Mutating a nanobody against a bacterial nucleotidyltransferase domain-containing protein

The target is a nucleotidyltransferase domain-containing protein from bacteria.

Target sequence: MGDDVVIVRKDAAHTLDELARLAAPSLEQAGALRAVAFGSWARGEADGYSDLDLAVVLPTDLPMLERGSLLRNLVESLPVAVDLLVYTPEEFDRGMQRGYGVFEALVREGVTIYQRRSD

Starting nanobody: QLQLVESGGGLVQPGGSLRLSCEASGFTIGRHLMYWYRQAPGKQRELVAFILKRGITDYADSVKGRFTISRDNAKNTVYLQMNSLRPEDTAIYYCVTERLKRGELEIYWGKGTPVTVSS

Folding the sequences together gives this model.
Amino acid sequence: MGDDVVIVRKDAAHTLDELARLAAPSLEQAGALRAVAFGSWARGEADGYSDLDLAVVLPTDLPMLERGSLLRNLVESLPVAVDLLVYTPEEFDRGMQRGYGVFEALVREGVTIYQRRSD
Amino acid sequence: QLQLVESGGGLVQPGGSLRLSCEASGFTIGRHLMYWYRQAPGKQRELVAFILKRGITDYADSVKGRFTISRDNAKNTVYLQMNSLRPEDTAIYYCVTERLKRGELEIYWGKGTPVTVSS
């Protein structure tokens, strides 16, 4: 029996740039201001089993638990599972300033994949 | 089929501790964003803590530093360790998850476990 071939990492079937392109129409339609990837996709370590960790900044009066309904088209448009968090602009600004929890990851490794242009 | 069953609530004096458990059946908690919510008498439900699929956690400001969310994927169970309890932590505590399936947001609530903090 010879040595097995060691695969250092599993390749993802998609790239973050591809996921960004697929997400953009739904993010625009929903009125999102920004979307930031974090976790393995942001670190370039994603494999074929990796979920996309995504923070979306979007004005809304909905409580956090219900905000996923605002982005159902986004979730349906992506070929990978999405771990979605939706923050209001105020929540996001405060969180980035504090830098704890999810925001520690966002500060350390966040990659903006969508930014709404200002008029 | 999907069920969330909380336990561990009770009556405790201020400064005391409780550990809540949420056992899930009908799905694998490691593939879902899991939340603890609470509802005090006469108030709306509010977020307490959540844990992402990859284990990153976050907390409401009112409980940060005192409460810890964790999970044990082998037991399909989410925990909330509550330390330094205060009368204002009195509430029914709910384990919650959500799924977006075929574009429809489904929110699953446990039955809740009551916590009373009183001298």
């Amino acid at each position: 029996m010879g040595d097995d071939v060691v695969i250092v990492r599993k390749d993802a079937a998609h790239t973050l740039d591809e996921l960004a392109r697929l997400a953009a129409p739904s993010l625009e339609q929903a009125g999102a201001l920004r979307a930031v990837a974090f976790g393995s996709w942001a670190r370039g370590e994603a494999d074929g089993y990796s979920d996309l960790d995504l923070a979306v900044v979007l004005p809304t009066d909905l409580p956090m638990l219900e905000r996923g309904s605002l982005l159902r088209n986004l979730v349906e448009s992506l070929p990978v599972a999405v771990d979605l968090l939706v923050y209001t602009p105020e929540e996001f600004d405060r969180g980035m300033q504090r830098g704890y929890g999810v925001f520690e990851a966002l500060v350390r490794e966040g990659v903006t994949i969508y930014q709404r242009r200002s008029d | 089929q999907l069920q969330l069953v909380e336990s561990g609530g009770g009556l405790v004096q201020p400064g005391g501790s409780l550990r809540l458990s949420c056992e899930a059946s009908g799905f694998t908690i490691g593939r879902h964003l899991m939340y603890w919510y609470r509802q005090a008498p006469g108030k709306q439900r509010e977020l307490v803590a959540f844990i992402l699929k990859r284990g990153i956690t976050d907390y409401a400001d009112s409980v940060k530093g005192r409460f810890t969310i964790s999970r044990d994927n082998a037991k399909n169970t989410v925990y909330l360790q509550m330390n330094s309890l205060r009368p204002e932590d009195t509430a029914i505590y709910y384990c919650v998850t959500e799924r977006l399936k075929r574009g429809e947001l489904e929110i699953y609530w446990g039955k809740g476990t009551p916590v009373t903090v009183s001298s």

All structures and binding effects described here are computed, and only experiments could confirm them.

Step 1. What does p.Ile107Phe, in the nanobody's CDR3 loop, do?

Result: Computed binding goes down, and the starting design remains the running best. The nanobody's Ile107 rests against Leu65 and Glu66 on a target helix. The phenylalanine variant cannot be placed reliably on the target, so its contacts are unknown, but a rigid ring may fit poorly here.

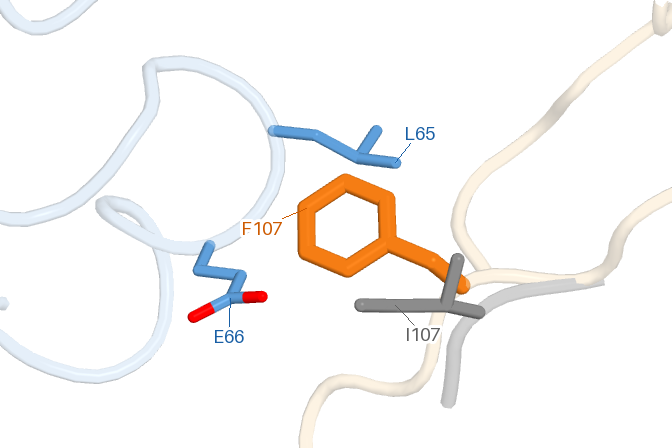
The p.Ile107Phe variant is laid onto the earlier pose, with the old side chain gray, the new one orange, and target Leu65 and Glu66 blue. In every panel, a dashed line is a polar contact in that particular model; the discussion ignores those that don't recur across predictions.

Step 2. How do p.Arg54Lys in CDR2 and p.Ile107Leu in CDR3 fare together?

Result: The pair comes out far behind in the prediction and is dropped. The nanobody's Arg54 lies near the like-charged target Arg43, and lysine keeps that charge. Leucine keeps isoleucine's size but branches differently, which could matter against target Leu65 and Glu66. The modelled complex is too uncertain to interpret, and neither mutation can be singled out.

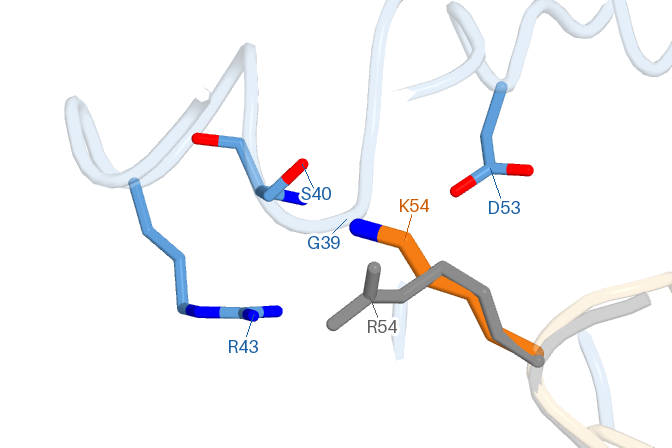
The p.Arg54Lys mutation is overlaid on the earlier pose near target Ser40, Arg43 and Asp53.

Step 3. What follows from p.Gly103Asn in CDR3?

Result: Computed binding is about the same, so glycine stays. The backbone of the nanobody's Gly103 hydrogen-bonds to target Arg72 and Glu76, whereas asparagine only grazes them. Those bonds therefore seem dispensable, or their loss is offset in a way the contacts do not show.

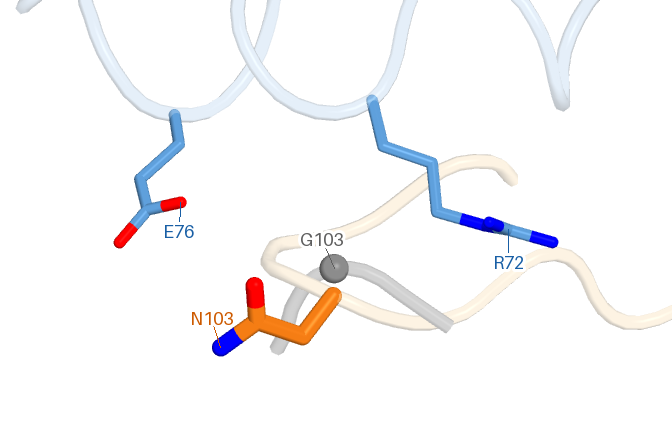
The p.Gly103Asn mutation appears beside target Arg72 and Glu76.

Step 4. What if p.Asp58Ile in CDR2 accompanies p.Gly103Val in CDR3?

Result: The calculation strongly disfavors the combination, and it is set aside. The nanobody's Asp58 skims the target stretch from Tyr100 to Phe103, while its Gly103 bonds to target Arg72 and Glu76. Both replacements are hydrophobic and branch close to the backbone, which might strain a loop or leave polar groups unpaired. With no dependable model of the variant, the cause stays open.

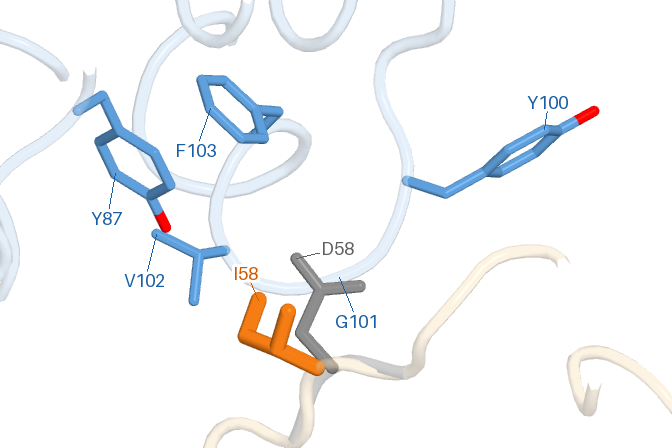
The p.Asp58Ile mutation is superimposed on the earlier pose by target Tyr87 and Tyr100 through Phe103.

Step 5. How does the complex respond to p.Arg102Ile in CDR3?

Result: The mutation is predicted to destabilize the complex and is not kept. The nanobody's Arg102 makes only glancing contact with target Glu76, and the variant's placement is uncertain. So light a contact does little to explain the decline.

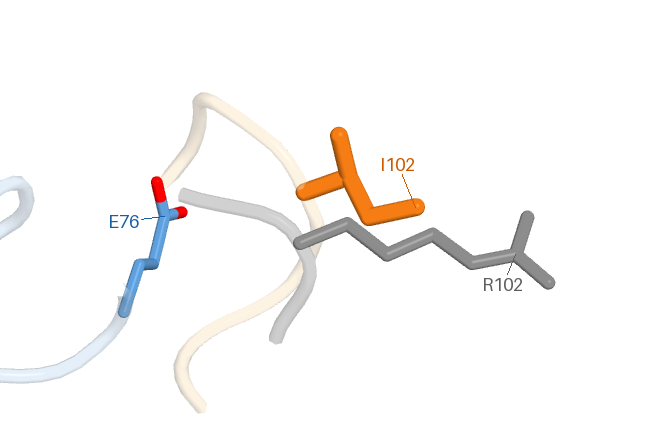
The p.Arg102Ile mutation is shown with target Glu76.

Step 6. What is the effect of p.Leu105Arg in CDR3?

Result: This variant is expected to be a much weaker binder, so leucine remains. The nanobody's Leu105 lies against target Glu66 and Ser69. No trustworthy arrangement emerges with arginine, but pressing a charged group onto this helix may cost more in lost hydration than the nearby glutamate can repay.

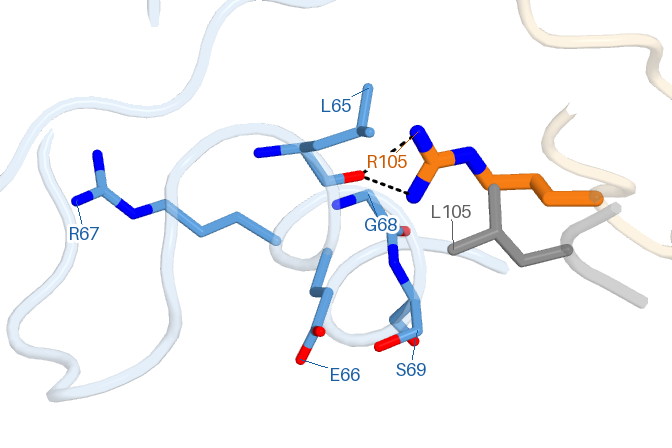
The p.Leu105Arg mutation is drawn alongside target Leu65 through Ser69.

Step 7. Where does p.Gly103Lys in CDR3 leave the design?

Result: It comes out roughly level in the prediction and is not adopted. Lysine retains glycine's backbone hydrogen bond to target Arg72 and leans against target Glu76 instead of bonding to it. Placing a positive charge near that glutamate brings no evident gain.

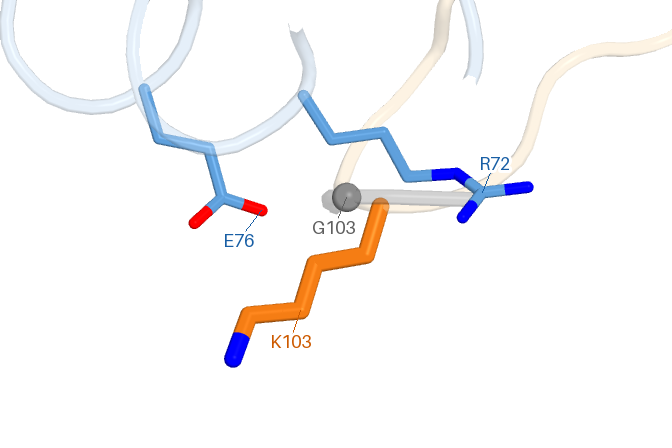
The p.Gly103Lys mutation appears with target Arg72 and Glu76.

Step 8. What happens with p.Ile107Gly in CDR3?

Result: Computed binding falls sharply, and isoleucine is retained. Glycine removes the side chain that covers target Leu65 and Glu66, and the variant has no reliable docked position. Lost hydrophobic contact and a looser backbone are both plausible causes.

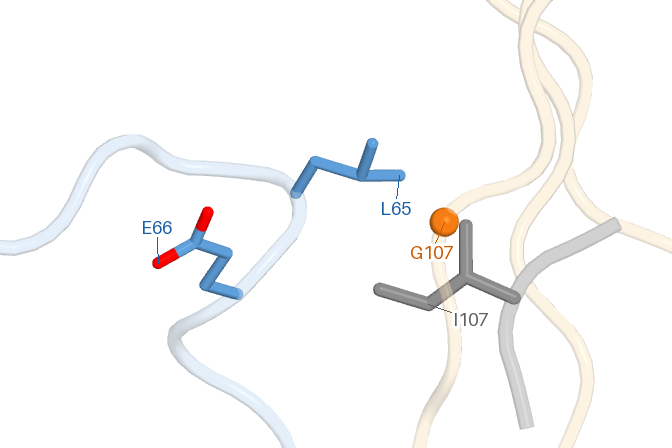
The p.Ile107Gly mutation is seen next to target Leu65 and Glu66.

Step 9. What comes of pairing p.Tyr35His in CDR1 with p.Ile56Trp in CDR2?

Result: The calculation has no clear preference, and neither mutation is carried forward. Histidine meets target Leu65 as tyrosine does. Tryptophan keeps isoleucine's contacts with target Phe38 and Val102 and reaches target Ala105. The nanobody's Thr57 gains a backbone-to-backbone hydrogen bond with target Val102, and its Asp61 a salt bridge with target Arg94, but its Phe50 loses target Val102. These shifts may cancel.

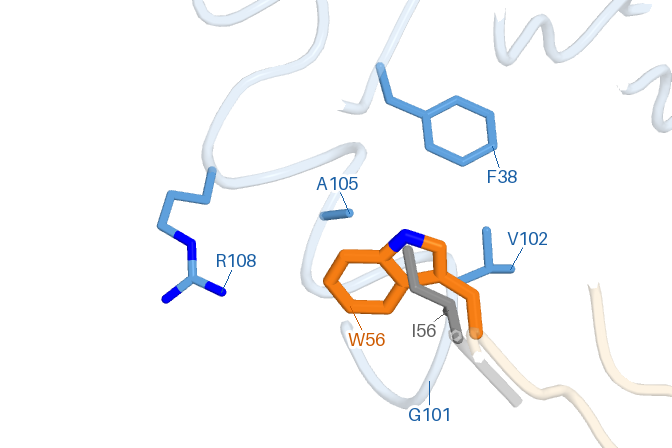
The p.Ile56Trp mutation is shown among target Phe38, Val102 and Ala105.

Step 10. How does CDR3 take p.Arg102Tyr with p.Leu105Asn?

Result: Together they are predicted to destabilize the complex greatly, and both are discarded. Tyrosine replaces an arginine that just brushes target Glu76, and polar asparagine replaces the leucine lying on target Glu66 and Ser69. The new contacts cannot be established. Losing that hydrophobic leucine would fit step 6, although tyrosine may share the responsibility.

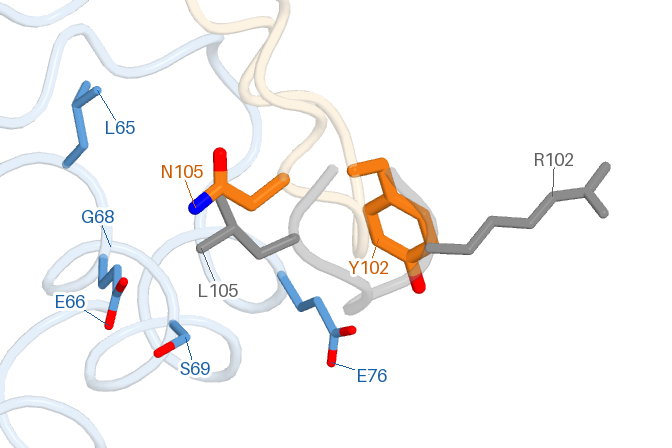
The p.Leu105Asn and p.Arg102Tyr mutations appear with target Leu65, Glu66, Ser69 and Glu76.

Step 11. What about p.Arg102Ser in CDR3?

Result: Predicted binding is essentially unchanged, and the starting design is still the running best. Serine, like arginine, hardly reaches target Glu76. The positive charge thus looks unnecessary, suggesting that isoleucine's shape or hydrophobicity is the trouble in step 5.

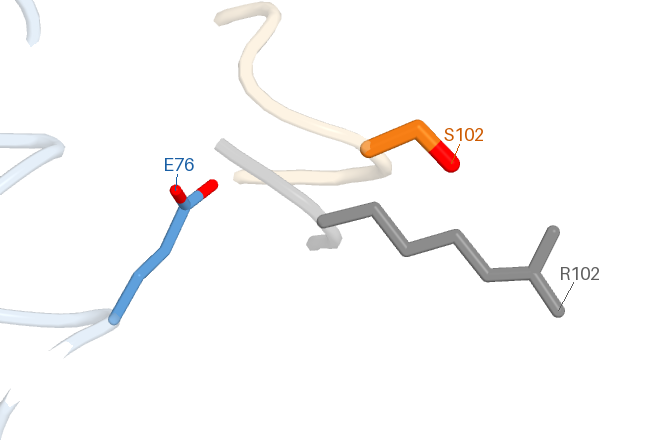
The p.Arg102Ser mutation is drawn near target Glu76.

Step 12. How does p.Ile107Pro in CDR3 compare?

Result: It comes out behind in the prediction and is left aside. Whether proline preserves isoleucine's contacts with target Leu65 and Glu66 is unclear, because the complex is not modelled with confidence. Proline restricts the backbone and removes its amide hydrogen, which could distort this end of the loop.

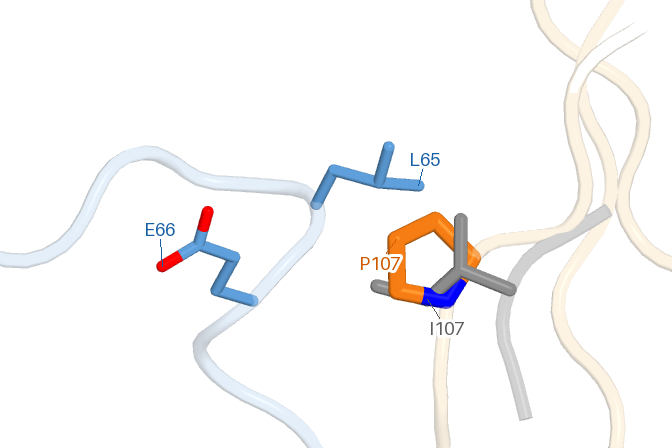
The p.Ile107Pro variant is laid onto the earlier pose beside target Leu65 and Glu66.

Step 13. What do p.Asp58Gln in CDR2 and p.Leu105Phe in CDR3 do jointly?

Result: Computed binding goes up, and this variant becomes the running best. Where aspartate only skims the target, the longer, neutral glutamine hydrogen-bonds to the backbone of target Val102. Phenylalanine keeps leucine's contacts with target Glu66 and Ser69 and adds target Gly68, whose lack of a side chain may leave room for a flat ring. Either mutation, or both, could supply the gain.

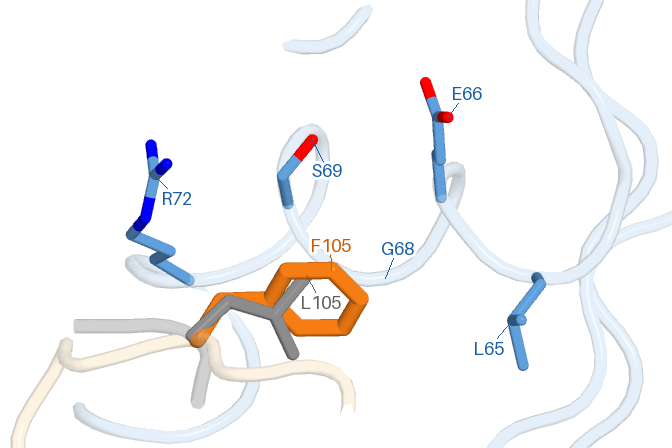
The p.Leu105Phe mutation is shown with target Glu66, Gly68, Ser69 and Arg72.

Step 14. What happens on adding p.Arg54Phe in CDR2 and p.Gly103Arg in CDR3?

Result: A far weaker binder is expected, so the step 13 design stands. In that design, the nanobody's Arg54 forms a salt bridge with target Asp53 despite the nearby target Arg43, whereas phenylalanine finds no lasting contact. Arginine at nanobody position 103 trades glycine's backbone bonds to target Arg72 and Glu76 for a salt bridge with that glutamate. Leaving target Asp53 without its partner may hurt, but the two effects cannot be separated.

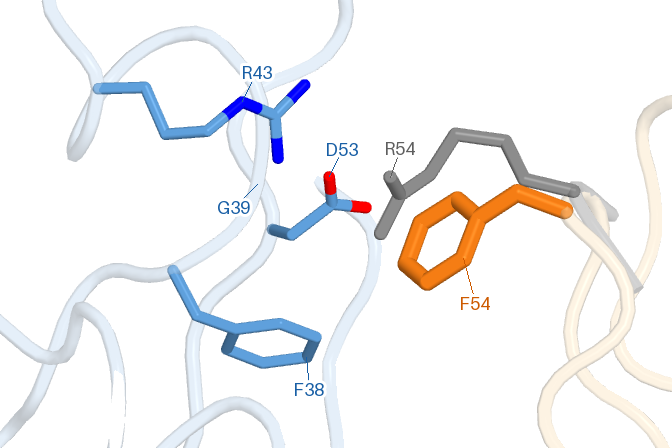
The p.Arg54Phe mutation appears near target Phe38, Arg43 and Asp53.

Step 15. How does p.Leu100Phe in CDR3 fare?

Result: The calculation favors it, and it joins the running best. Leucine sits against target Arg72 and Val75, and phenylalanine extends that contact to target Glu76. The larger ring probably covers more of the helix, including the nonpolar stems of its charged side chains. The gain comes even though the nanobody's Phe105 loses contact with target Glu66 and Ser69.

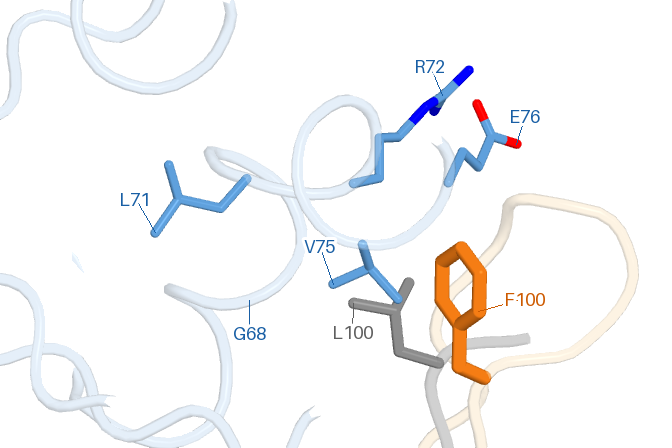
The p.Leu100Phe mutation is seen with target Arg72, Val75 and Glu76.

Step 16. What follows from p.Glu98Ile in CDR3?

Result: It is predicted to stabilize the complex and is carried forward. Glutamate scarcely meets target Leu65, while isoleucine settles against it. The nanobody already surrounds that leucine with aromatic and aliphatic side chains, so replacing a charge with hydrocarbon likely makes a more complete hydrophobic pocket.

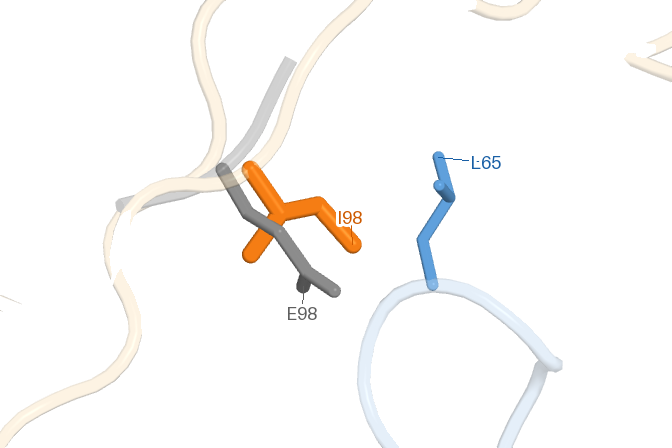
The p.Glu98Ile mutation is drawn beside target Leu65.

Step 17. What is the combined effect of p.Arg31Ser and p.Leu33Ile in CDR1 and p.Arg54Gln in CDR2?

Result: The trio comes out ahead in the prediction and gives the new running best. Nanobody position 31 has no persistent target contact with either residue. At its position 33, a faint contact with target Leu85 widens to include target Leu84. Glutamine turns arginine's salt bridge with target Asp53 into a hydrogen bond, perhaps keeping a polar partner without a positive charge near target Arg43. The nanobody's Ile107 also regains contact with target Glu66. No single mutation can be credited.

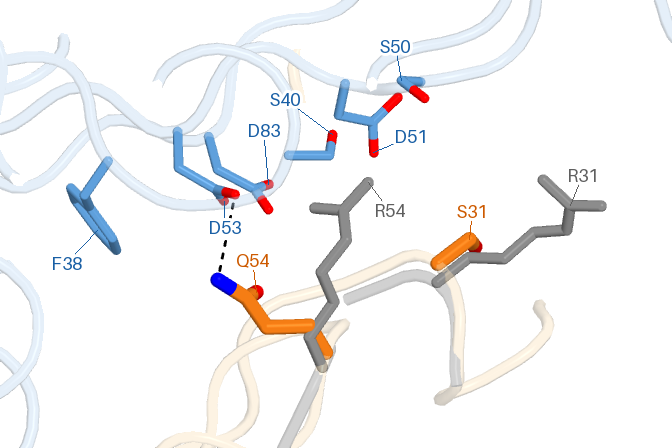
The p.Arg54Gln and p.Arg31Ser mutations appear with target Phe38, Asp51, Asp53 and Asp83.

Step 18. Where do p.Gln58Ile in CDR2 and p.Ile98Leu in CDR3 lead?

Result: Computed binding drops steeply, and neither is kept. Isoleucine touches target Val102 but gives up glutamine's hydrogen bond to that backbone and its contact with target Phe103. Leucine still meets target Leu65. Among other shifts, the nanobody's Glu104 loses a salt bridge with target Arg72, its Phe50 parts from target Val102, and its Lys64 approaches the like-charged target Arg98. Isoleucine at nanobody position 58 is a suspect, as in step 4, but is never tested alone.

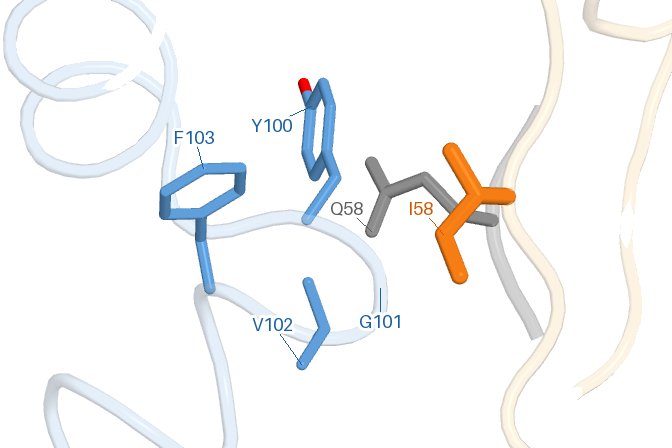
The p.Gln58Ile mutation is shown by target Tyr100 through Phe103.

Which design is best overall?

It is the step 17 design, expected to be a much stronger binder than the start, with a confidently modelled interface. It carries p.Arg31Ser, p.Leu33Ile, p.Arg54Gln, p.Asp58Gln, p.Glu98Ile, p.Leu100Phe and p.Leu105Phe.

Final nanobody: QLQLVESGGGLVQPGGSLRLSCEASGFTIGSHIMYWYRQAPGKQRELVAFILKQGITQYADSVKGRFTISRDNAKNTVYLQMNSLRPEDTAIYYCVTIRFKRGEFEIYWGKGTPVTVSS

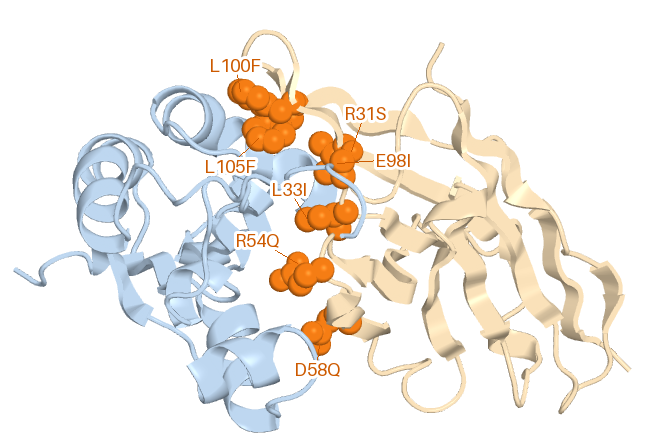
The whole final complex shows the target in pale blue, the nanobody in pale orange, and side chains that differ from the start as orange spheres.

What does this target want from a binder?

The predictions favor a hydrophobic enclosure for target Leu65, built from the nanobody's Tyr35, Tyr37, Val96, Ile98, Ile107 and Trp109. They also favor aromatic rings at nanobody positions 100 and 105, along the target helix from Gly68 to Glu76. The nanobody's Ile98 and Phe100 have the clearest support, since each improves the prediction as a single mutation.

In CDR2, the hydrophobic Phe50, Leu52 and Ile56 cover the patch around target Phe38, Leu85 and Val102. Beside them, the favored design uses glutamines at 54 and 58 to hydrogen-bond with target Asp53 and the backbone of target Val102. Modelled salt bridges join the nanobody's Lys53 to target Asp51 and Asp83, its Asp61 to target Arg98, and its Glu104 to target Arg72.

On the nanobody, the calculations disfavor phenylalanine, glycine or proline at 107, arginine at 105 and isoleucine at 102. Isoleucine at 58, phenylalanine at 54 and asparagine at 105 also warrant caution, though they appear only alongside other mutations. Serine at 102 and asparagine or lysine at 103 are tolerated, with no predicted gain.